# A minibinder against a Cryobacterium BPL/LPL catalytic domain protein

The target was a BPL/LPL catalytic domain-containing protein from Cryobacterium, and the sequence used may represent a single domain of it. Its site offered exposed strand edges for backbone pairing, flanked by nonpolar helix surfaces and loops bearing charged residues.

Target sequence: MPEFAGASAAARRLGFDPVIRLAGGRAVAYDQTCLVIDLMAPLALFDNHIAAFDAGAACFRDVLSDLGIDARVGPVPGEYCAGAHSVNARGQVKIVGLAQRAMRRSRLLTACIVLEAPDRLRPVVDAVYSAMKLDWSRESLGSVRDEGVQGSLDEVVHELVTGLQQRHAAWALPQKTIVDGVLA

Starting minibinder, 63 residues: VDDDFDFEVIDDDNGVFLVVRRFRNASARDSNRLLRRALRERGFDVDDDDFFFVVSARGDDDR

A model of the two together, with the target as the first chain:
């Protein structure tokens, strides 16, 4: 892909290594300020692709809301890797980018959460998107830290993972899992 | 005690897997390789012909 070669060279000049990801989608950037979560479950646990994606985005929204963020599902104008299921803060900045793939017997949901310092990611996204002739707005990228969440990155990751462990069953088959302690 | 790990799989009793990935030391390439292995060990097919890409910062082992 010619546009990937230019984007790859631009990323390498900034100290980023291009790789291929399982879930597809447009180019995203990861560094040490990001947390990536992959959820995998048997495909039979899901009603349909859209409902699964809605439920997955809601899990991340709710975990961020538990941290005190005004988290909402929906795109932000000008975001990179735009999608209807991004999770934003206040309708203004993207914090979580999501992608989903149905495989033969399983569903994969992958999420990239920007924990802090989105300014470190902005130059590489600029360079990659420019090489691919795509537009984006640098102001559309936010972080968990910028929304006021305190603590070390390890503490924030622990809280996010704990919250997701409590909620990921709502993604796969929410009604039965939520009430298992009450209903058989 | 395991504050520096960059890859963890958390299995539950319902067949749902949660994979937690950080890039403090591991490259995205190594992380993706571990993810593919974890999925294959659990009986899932993994397609190598993905046309989209991720860029990642080099980890601490970039010399």
């Amino acid at each position: 892909m010619p546009e990937f070669a230019g984007a790859s060279a631009a990323a390498r000049r900034l100290g980023f290594d291009p790789v291929i990801r399982l879930a597809g989608g447009r180019a995203v950037a990861y560094d040490q300020t990001c947390l990536v979560i992959d959820l995998m479950a048997p495909l039979a646990l899901f009603d349909n692709h859209i409902a699964a994606f809605d439920a997955g985005a809601a899990c991340f929204r709710d975990v961020l809301s538990d941290l005190g963020i005004d988290a909402r599902v929906g795109p932000v104008p000008g975001e990179y890797c735009a999608g209807a299921h991004s999770v934003n803060a206040r309708g203004q900045v993207k914090i979580v980018g999501l992608a989903q793939r149905a495989m033969r017997r399983s569903r994969l949901l992958t999420a990239c959460i920007v924990l802090e310092a989105p300014d470190r990611l902005r130059p590489v996204v600029d360079a990659v998107y420019s090489a691919m002739k795509l537009d984006w707005s640098r102001e559309s990228l936010g972080s968990v830290r910028d929304e006021g969440v305190q603590g070390s990155l390890d503490e924030v990751v622990h809280e996010l993972v704990t919250g997701l462990q409590q909620r990921h069953a709502a993604w796969a088959l929410p009604q039965k899992t939520i009430v298992d302690g009450v209903l058989a | 005690v395991d504050d520096d790990f960059d890859f963890e799989v958390i299995d539950d009793d319902n067949g749902v897997f949660l994979v937690v990935r950080r890039f403090r030391n591991a490259s995205a390439r190594d992380s993706n390789r571990l993810l593919r292995r974890a999925l294959r060990e659990r009986g899932f097919d993994v397609d190598d012909d993905d046309f989209f890409f991720v860029v990642s910062a080099r980890g601490d082992d970039d010399r």

The binder's second strand paired with target V36, D38 and M40, while its third strand ran between target D17 and V19 on one side and V28 and Y30 on the other. Its second helix lay across target V19, L22 and M40. Every effect on binding described here came from a computed interface score rather than an experiment, and the structures were likewise computed. Each candidate was made by applying script-chosen swaps to the template, the best design up to that point, and was compared with it.

## The second helix, its adjoining loop and the third strand

Candidate 1, L39I/F44Y, was superior to the starting design by the score. In the binder's second helix, I39 kept leucine's contact with target M40. In the following loop, F44 had touched target M40 and S106, whereas Y44 lay against P42, R105 and S106. A hydroxyl-bearing ring may suit that partly polar surface, but neither swap was tested alone. Both entered the template.

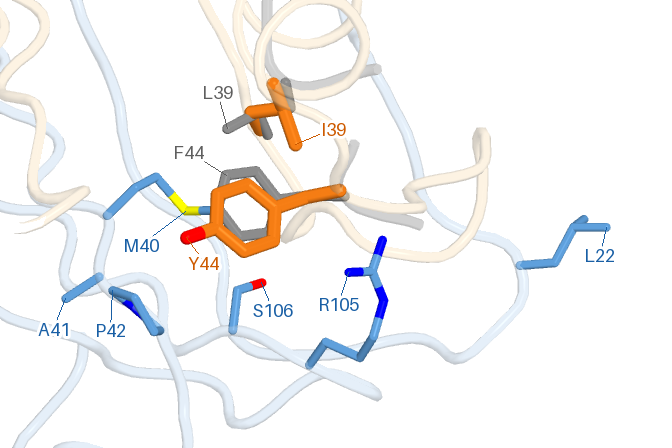
F44Y and L39I are shown near target M40, P42, R105 and S106, with old side chains in gray, new ones in orange and target residues in blue. Only one of the repeated predictions is pictured each time, with dashes for its possible hydrogen bonds; the discussion ignores those that don't recur across predictions.

Candidate 2, Y44F/V55I, left predicted affinity about level. F44 kept the tyrosine's partners, suggesting that the hydroxyl mattered little. In the third strand, I55 retained backbone hydrogen bonds with target V28 and Y30 and reached beyond F16 to A11 and V128. The added nonpolar contact brought no net benefit, and the template stood.

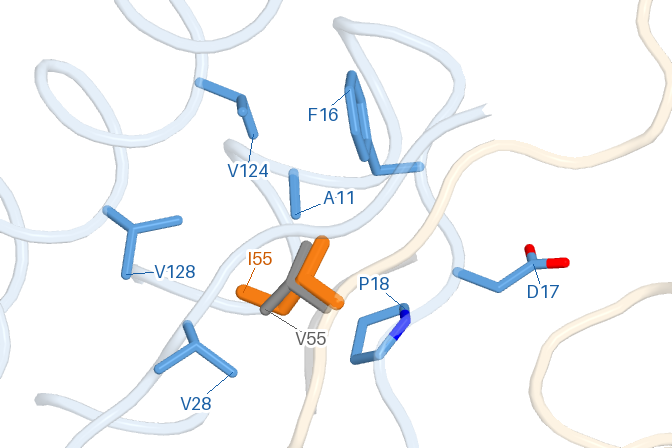
V55I is shown beside target A11, F16, V28 and V128.

With candidate 3, N32E/V54S/S56A, the modelled interaction got stronger. Helix residue N32 had only grazed target V19, but E32 rested against both V19 and R21, placing an acid near a basic side chain. In the third strand, S54 exchanged valine's side-chain contacts with target V19 and Y30 for R21 and V28, and A56 now met Y30. Both positions kept their backbone hydrogen bonds. Binder R36 also gained a hydrogen bond to the backbone of target I20, and binder F52 settled against target R21 and L22. Smaller strand side chains may have allowed a closer fit, although the credit could not be divided. All three swaps joined the template.

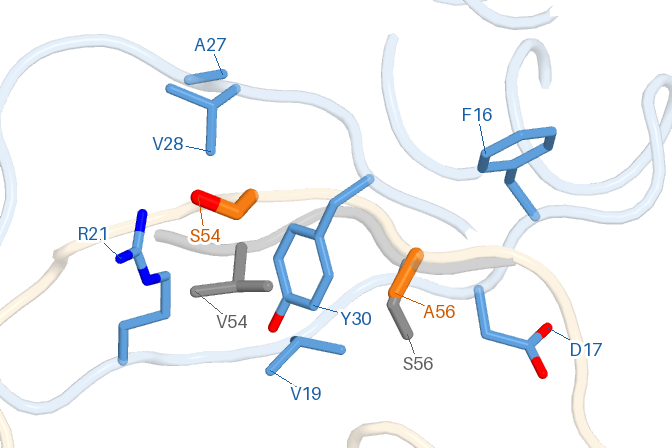
V54S and S56A are shown with target D17, V19, R21, V28 and Y30.

Candidate 4, D47P/F51R/V55A, was computed to be roughly neutral and was not retained. Loop residue P47 touched target R101 and M103, where aspartate had had no steady partner. R51 gave up phenylalanine's contact with target F4 and approached the like-charged R101. A55 lost target A11, A29 and V128 but kept F16 and its backbone bonds. Gains and losses may have offset one another.

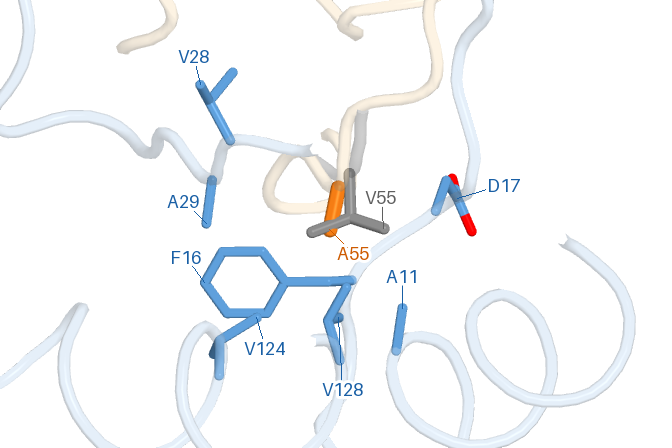
V55A is shown among target A11, F16, A29 and V128.

Predicted affinity fell with candidate 5, R22L/D45P/V55A. Binder R22, just past the second strand, had formed a salt bridge with target D154. Leucine touched target L35 and V157 but could not replace that pairing. P45 leaned on the target loop at R104 and R105, where aspartate had made only glancing contact, and A55 kept just its backbone bonds. Since V55A had been tolerated in candidate 4, the lost salt bridge or the constraint of proline was the likelier cause.

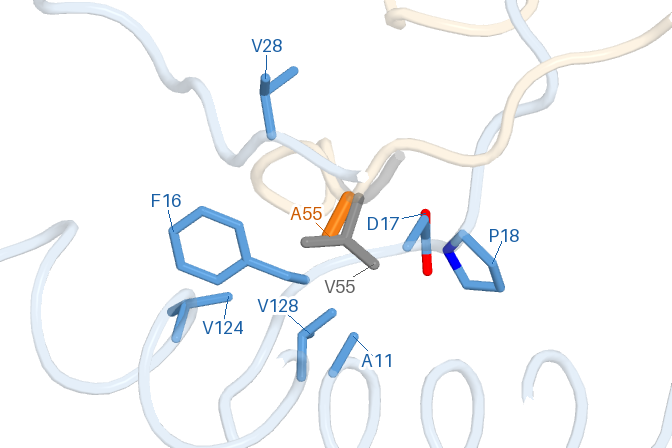
V55A is shown with target A11, F16, P18 and V28.

## The paired strands and their flanking loops

Candidate 6, F17L/R21E, was predicted to diminish binding. Both swaps lay in the second strand, where L17 preserved the backbone bond and side-chain contact with target M40. Binder R21 had formed a salt bridge with target D38, so glutamate put like charges together. E21 found a new salt bridge with the target's own R21, but this apparently did not make up for the repulsion, the smaller side chain at position 17, or both.

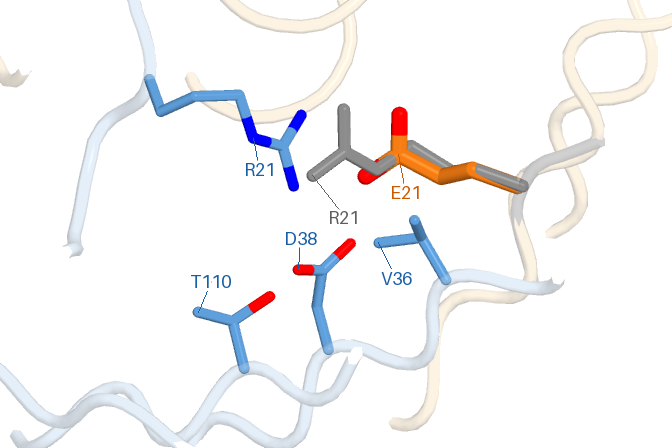
Binder R21E is shown near target R21, V36, D38 and T110.

The modelled interaction hardly changed in candidate 7, N14D/F51R/A57L. Loop residue D14 lost asparagine's contact with target L173, and R51 moved from target F4 to M1 and I20. In the third strand, L57 had the same target partners as alanine, F16 and D31, and the same backbone bond to Y30. The extra bulk seemed to be accommodated without being used.

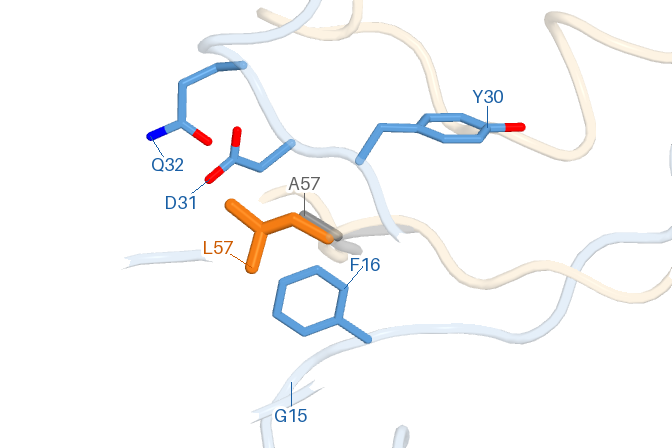
A57L is shown beside target F16, Y30 and D31.

Candidate 8, F51R/V55A, was on a par with the template by the score. Here R51 left target F4 for a salt bridge with E3 and contact with I20. A55 again lost target A11, A29 and V128 while holding its backbone bonds. Arginine's changing partners across candidates suggested that position 51 was only loosely constrained.

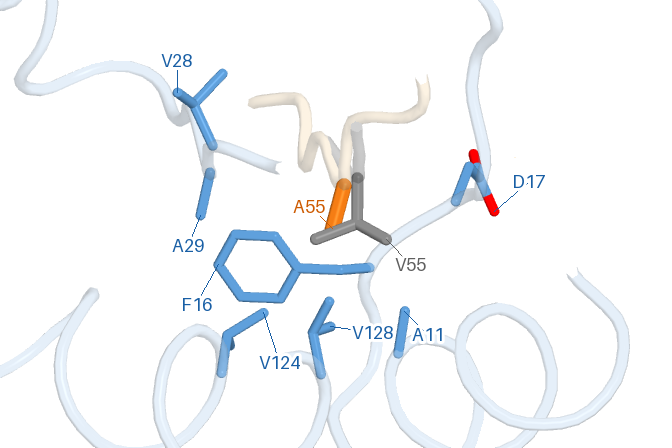
V55A is shown near target F16, V28, A29 and V128.

Predicted affinity fell sharply for candidate 9, L18V/V19G/Y44L. In the second strand, L18 had rested on target I37 and L39, while the shorter valine touched L39 and H168 and missed I37. G19 kept the backbone bond with target D38, but glycine is flexible and generally a poor strand former. L44 exchanged target R105 for M40. A less stable, less well fitted strand was a plausible explanation, though no single swap could be blamed.

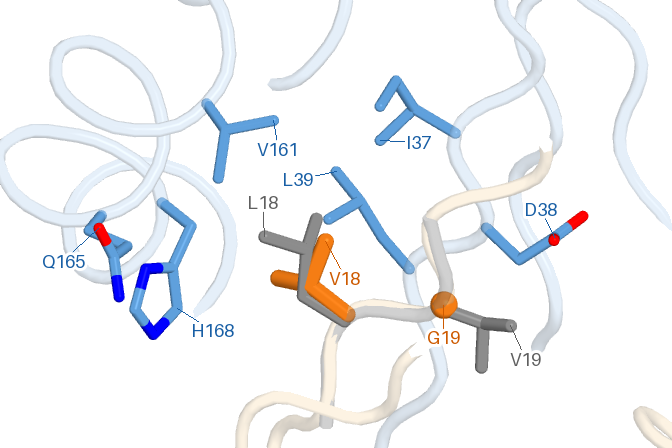
Binder L18V and V19G are shown along target I37, D38 and L39.

Candidate 10, D13E/R22L/A56L, was computed to be unfavorable. Loop position 13, previously without a steady partner, only brushed target Q175. L22 touched target L35 but lost V157 and the D154 salt bridge. L56 kept alanine's contacts with target D17 and Y30, yet binder R36 lost its bond to target I20. The missing salt bridge echoed candidate 5, and bulk at position 56 may have added to the cost.

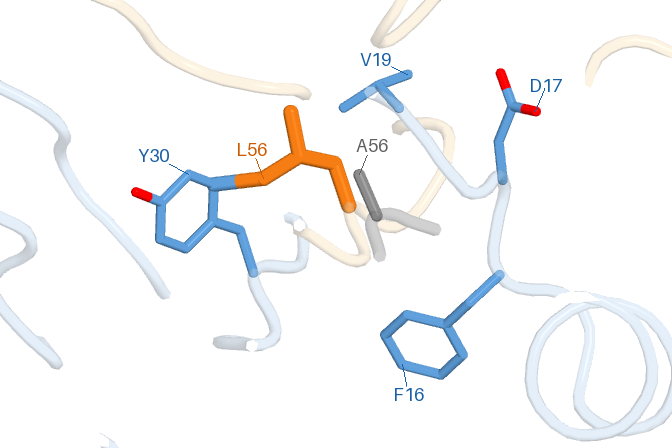
A56L is shown with target F16, D17, V19 and Y30.

## The helix face and the nonpolar patches

Candidate 11, N14K/E32Q, was inferior by the score. K14 lost the contact with target L173 and only skimmed P42 and A169. Q32 hydrogen-bonded to the backbone of target I20 instead of lying against V19 and R21, and binder D50 lost its salt bridge with target R101. Loss of the L173 contact had been tolerated in candidate 7, which pointed tentatively to the removal of negative charge near target R21.

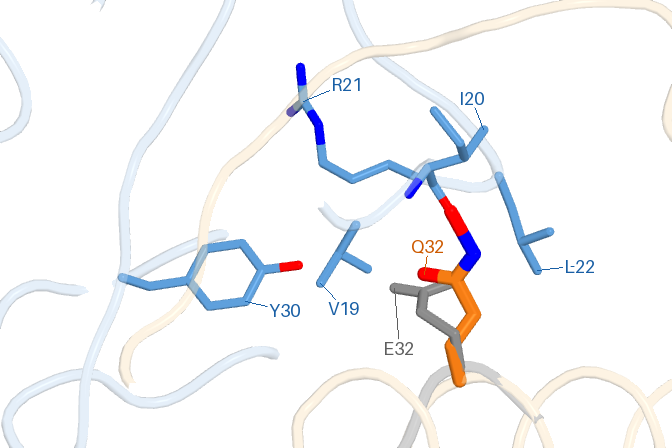
E32Q is shown beside target V19, I20, R21 and L22.

The modelled interaction got much weaker with candidate 12, G15L/Y44W/F53M. At the start of the second strand, L15 was as marginal a contact as glycine, and W44 added target P42 to tyrosine's partners. In the third strand, the F53 ring had sat among target F4, A7, P18 and A27, whereas methionine reached only F4 and A7. Poorer filling of this nonpolar pocket was a likely contributor, although strain from the other swaps could not be excluded.

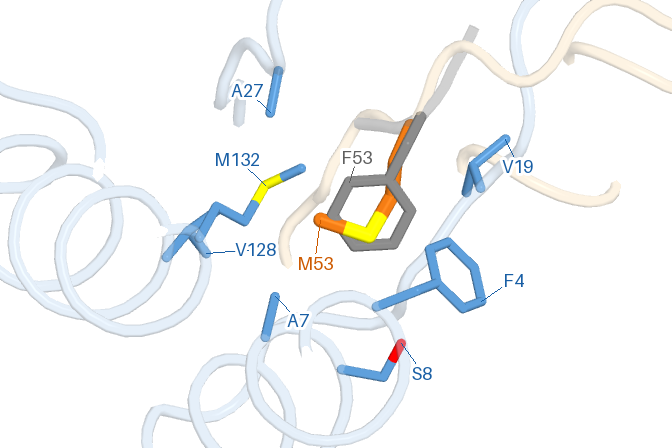
F53M is shown among target F4, A7, S8 and A27.

Candidate 13, L18V/A28G/A56R, was predicted to diminish binding greatly. V18 again fell short of target I37. In the second helix, A28 had fitted against target V19 and Y30, but glycine, which also tends to destabilize helices, kept only a trace of contact with V19. R56 held its backbone bond to target D17 and spread over those same V19 and Y30 side chains. The long arginine may have been a poor substitute for closely fitted methyl groups.

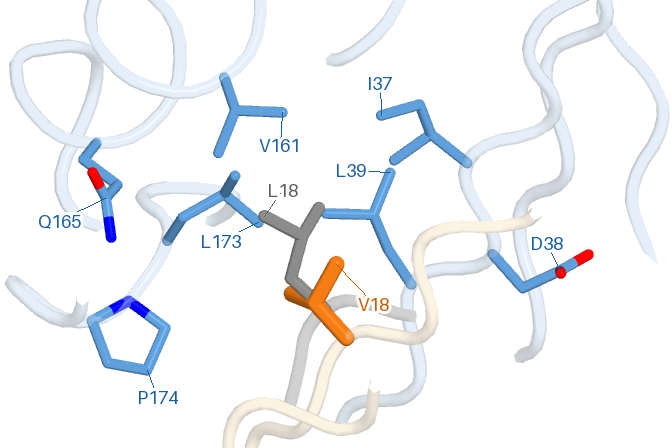
L18V is shown near target I37, L39, V161 and Q165.

Candidate 14, R22I/L35F/F52H, proved far inferior by the score. I22 traded the target D154 salt bridge and V157 contact for L35. On the helix, F35 kept target L22 and D38 and added L108. Loop residue H52 retained the backbone bond with target R21 and contact with A23 and G24, but lost phenylalanine's side-chain contacts with R21, L22 and R101. The smaller, more polar ring probably compounded the loss of the salt bridge.

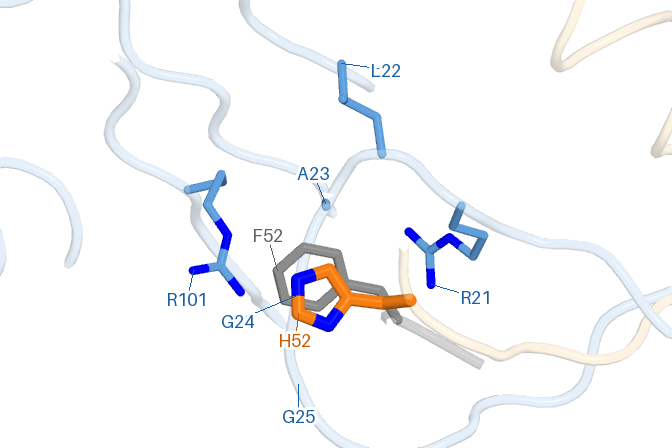
F52H is shown against target R21, L22, A23, G24 and R101.

## The strand ends and their backbone partners

Predicted affinity held about steady in candidate 15, V16M/F51R. Near the start of the second strand, valine had touched target A41 and A172, and methionine extended this to L39, L45, H168 and W171. R51 again left target F4 for M1 and I20. Because every earlier candidate with F51R had been neutral, the broader reach of M16 appeared to add little, for reasons the contacts did not reveal.

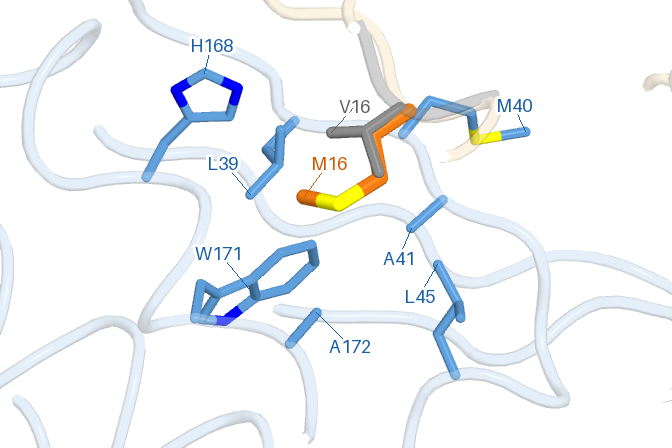
V16M is shown with target L39, A41, L45, H168, W171 and A172.

Candidate 16, I39L/F53Y/S54P, was computed to be highly unfavorable. L39 still met target M40, but neither Y53 nor P54 kept any lasting contact, and the binder shifted on the target. Proline lacks an amide hydrogen, which could explain the loss of the backbone bond to target V19. Tyrosine's hydroxyl may also have been unsuited to the nonpolar pocket that F53 had filled. The neighboring backbone bond between binder F52 and target R21 disappeared as well.

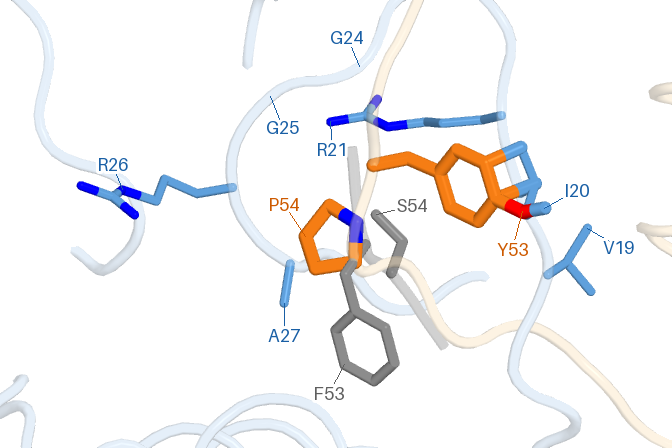
F53Y and S54P are shown near target V19, I20, R21 and A27.

With candidate 17, L18V/A56K/D62I, the modelled interaction got weaker. V18 once more lost target I37. K56 lost alanine's backbone bond with target D17 and scarcely reached Y30. Near the binder's C terminus, I62 removed a like-charge approach to target D17 and touched Q32, but any relief was apparently outweighed by the losses along the strands.

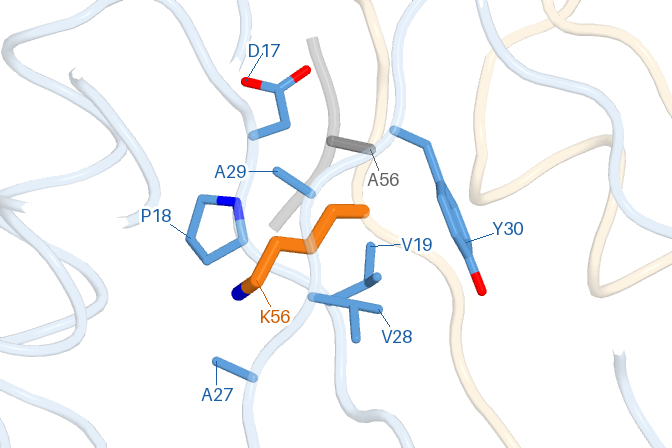
A56K is shown beside target D17, V19 and Y30.

## The interface as a whole

The best design was candidate 3, which carried N32E/L39I/F44Y/V54S/S56A relative to the start. It was superior to the starting design by the score, and its interface was predicted with confidence.

Final sequence: VDDDFDFEVIDDDNGVFLVVRRFRNASARDSERLLRRAIRERGYDVDDDDFFFSVAARGDDDR

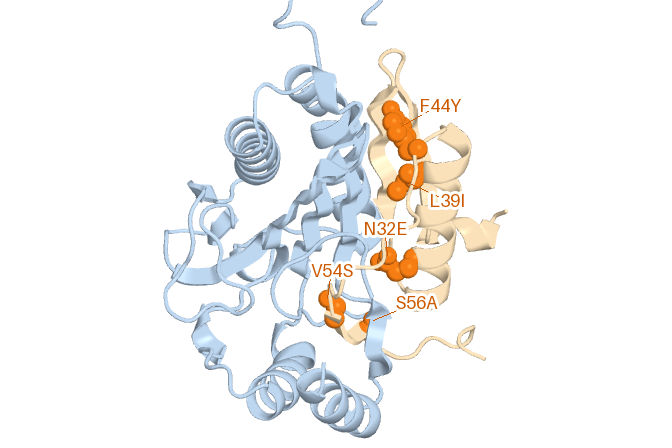
The whole final complex is shown with the target in pale blue, the binder in pale orange and the side chains that differ from the start as orange spheres.

The predictions favored a binder held by backbone pairing along positions 17 to 21 and 52 to 58. Because swaps came in groups, the preferences at individual positions remained inferences. Nonpolar contact appeared to rest on a leucine at 18 long enough to reach target I37, a phenylalanine at 52 over the loop around target L22, and another at 53 in the pocket by target F4. The favored charges complemented the target, with binder R21 facing target D38, binder R22 facing target D154 and binder E32 near target R21. Small residues were favored at 28, 54 and 56, and isoleucine at 39 together with tyrosine or phenylalanine at 44.

Binder positions 16, 51, 55 and 57 tolerated the swaps tried, but extra contact there brought no predicted gain. The predictions argued against glycine at 19 or 28, proline at 54, long side chains at 56, a shorter one at 18, replacement of the phenylalanines at 52 and 53, and removal or reversal of the charges at 21, 22 and 32.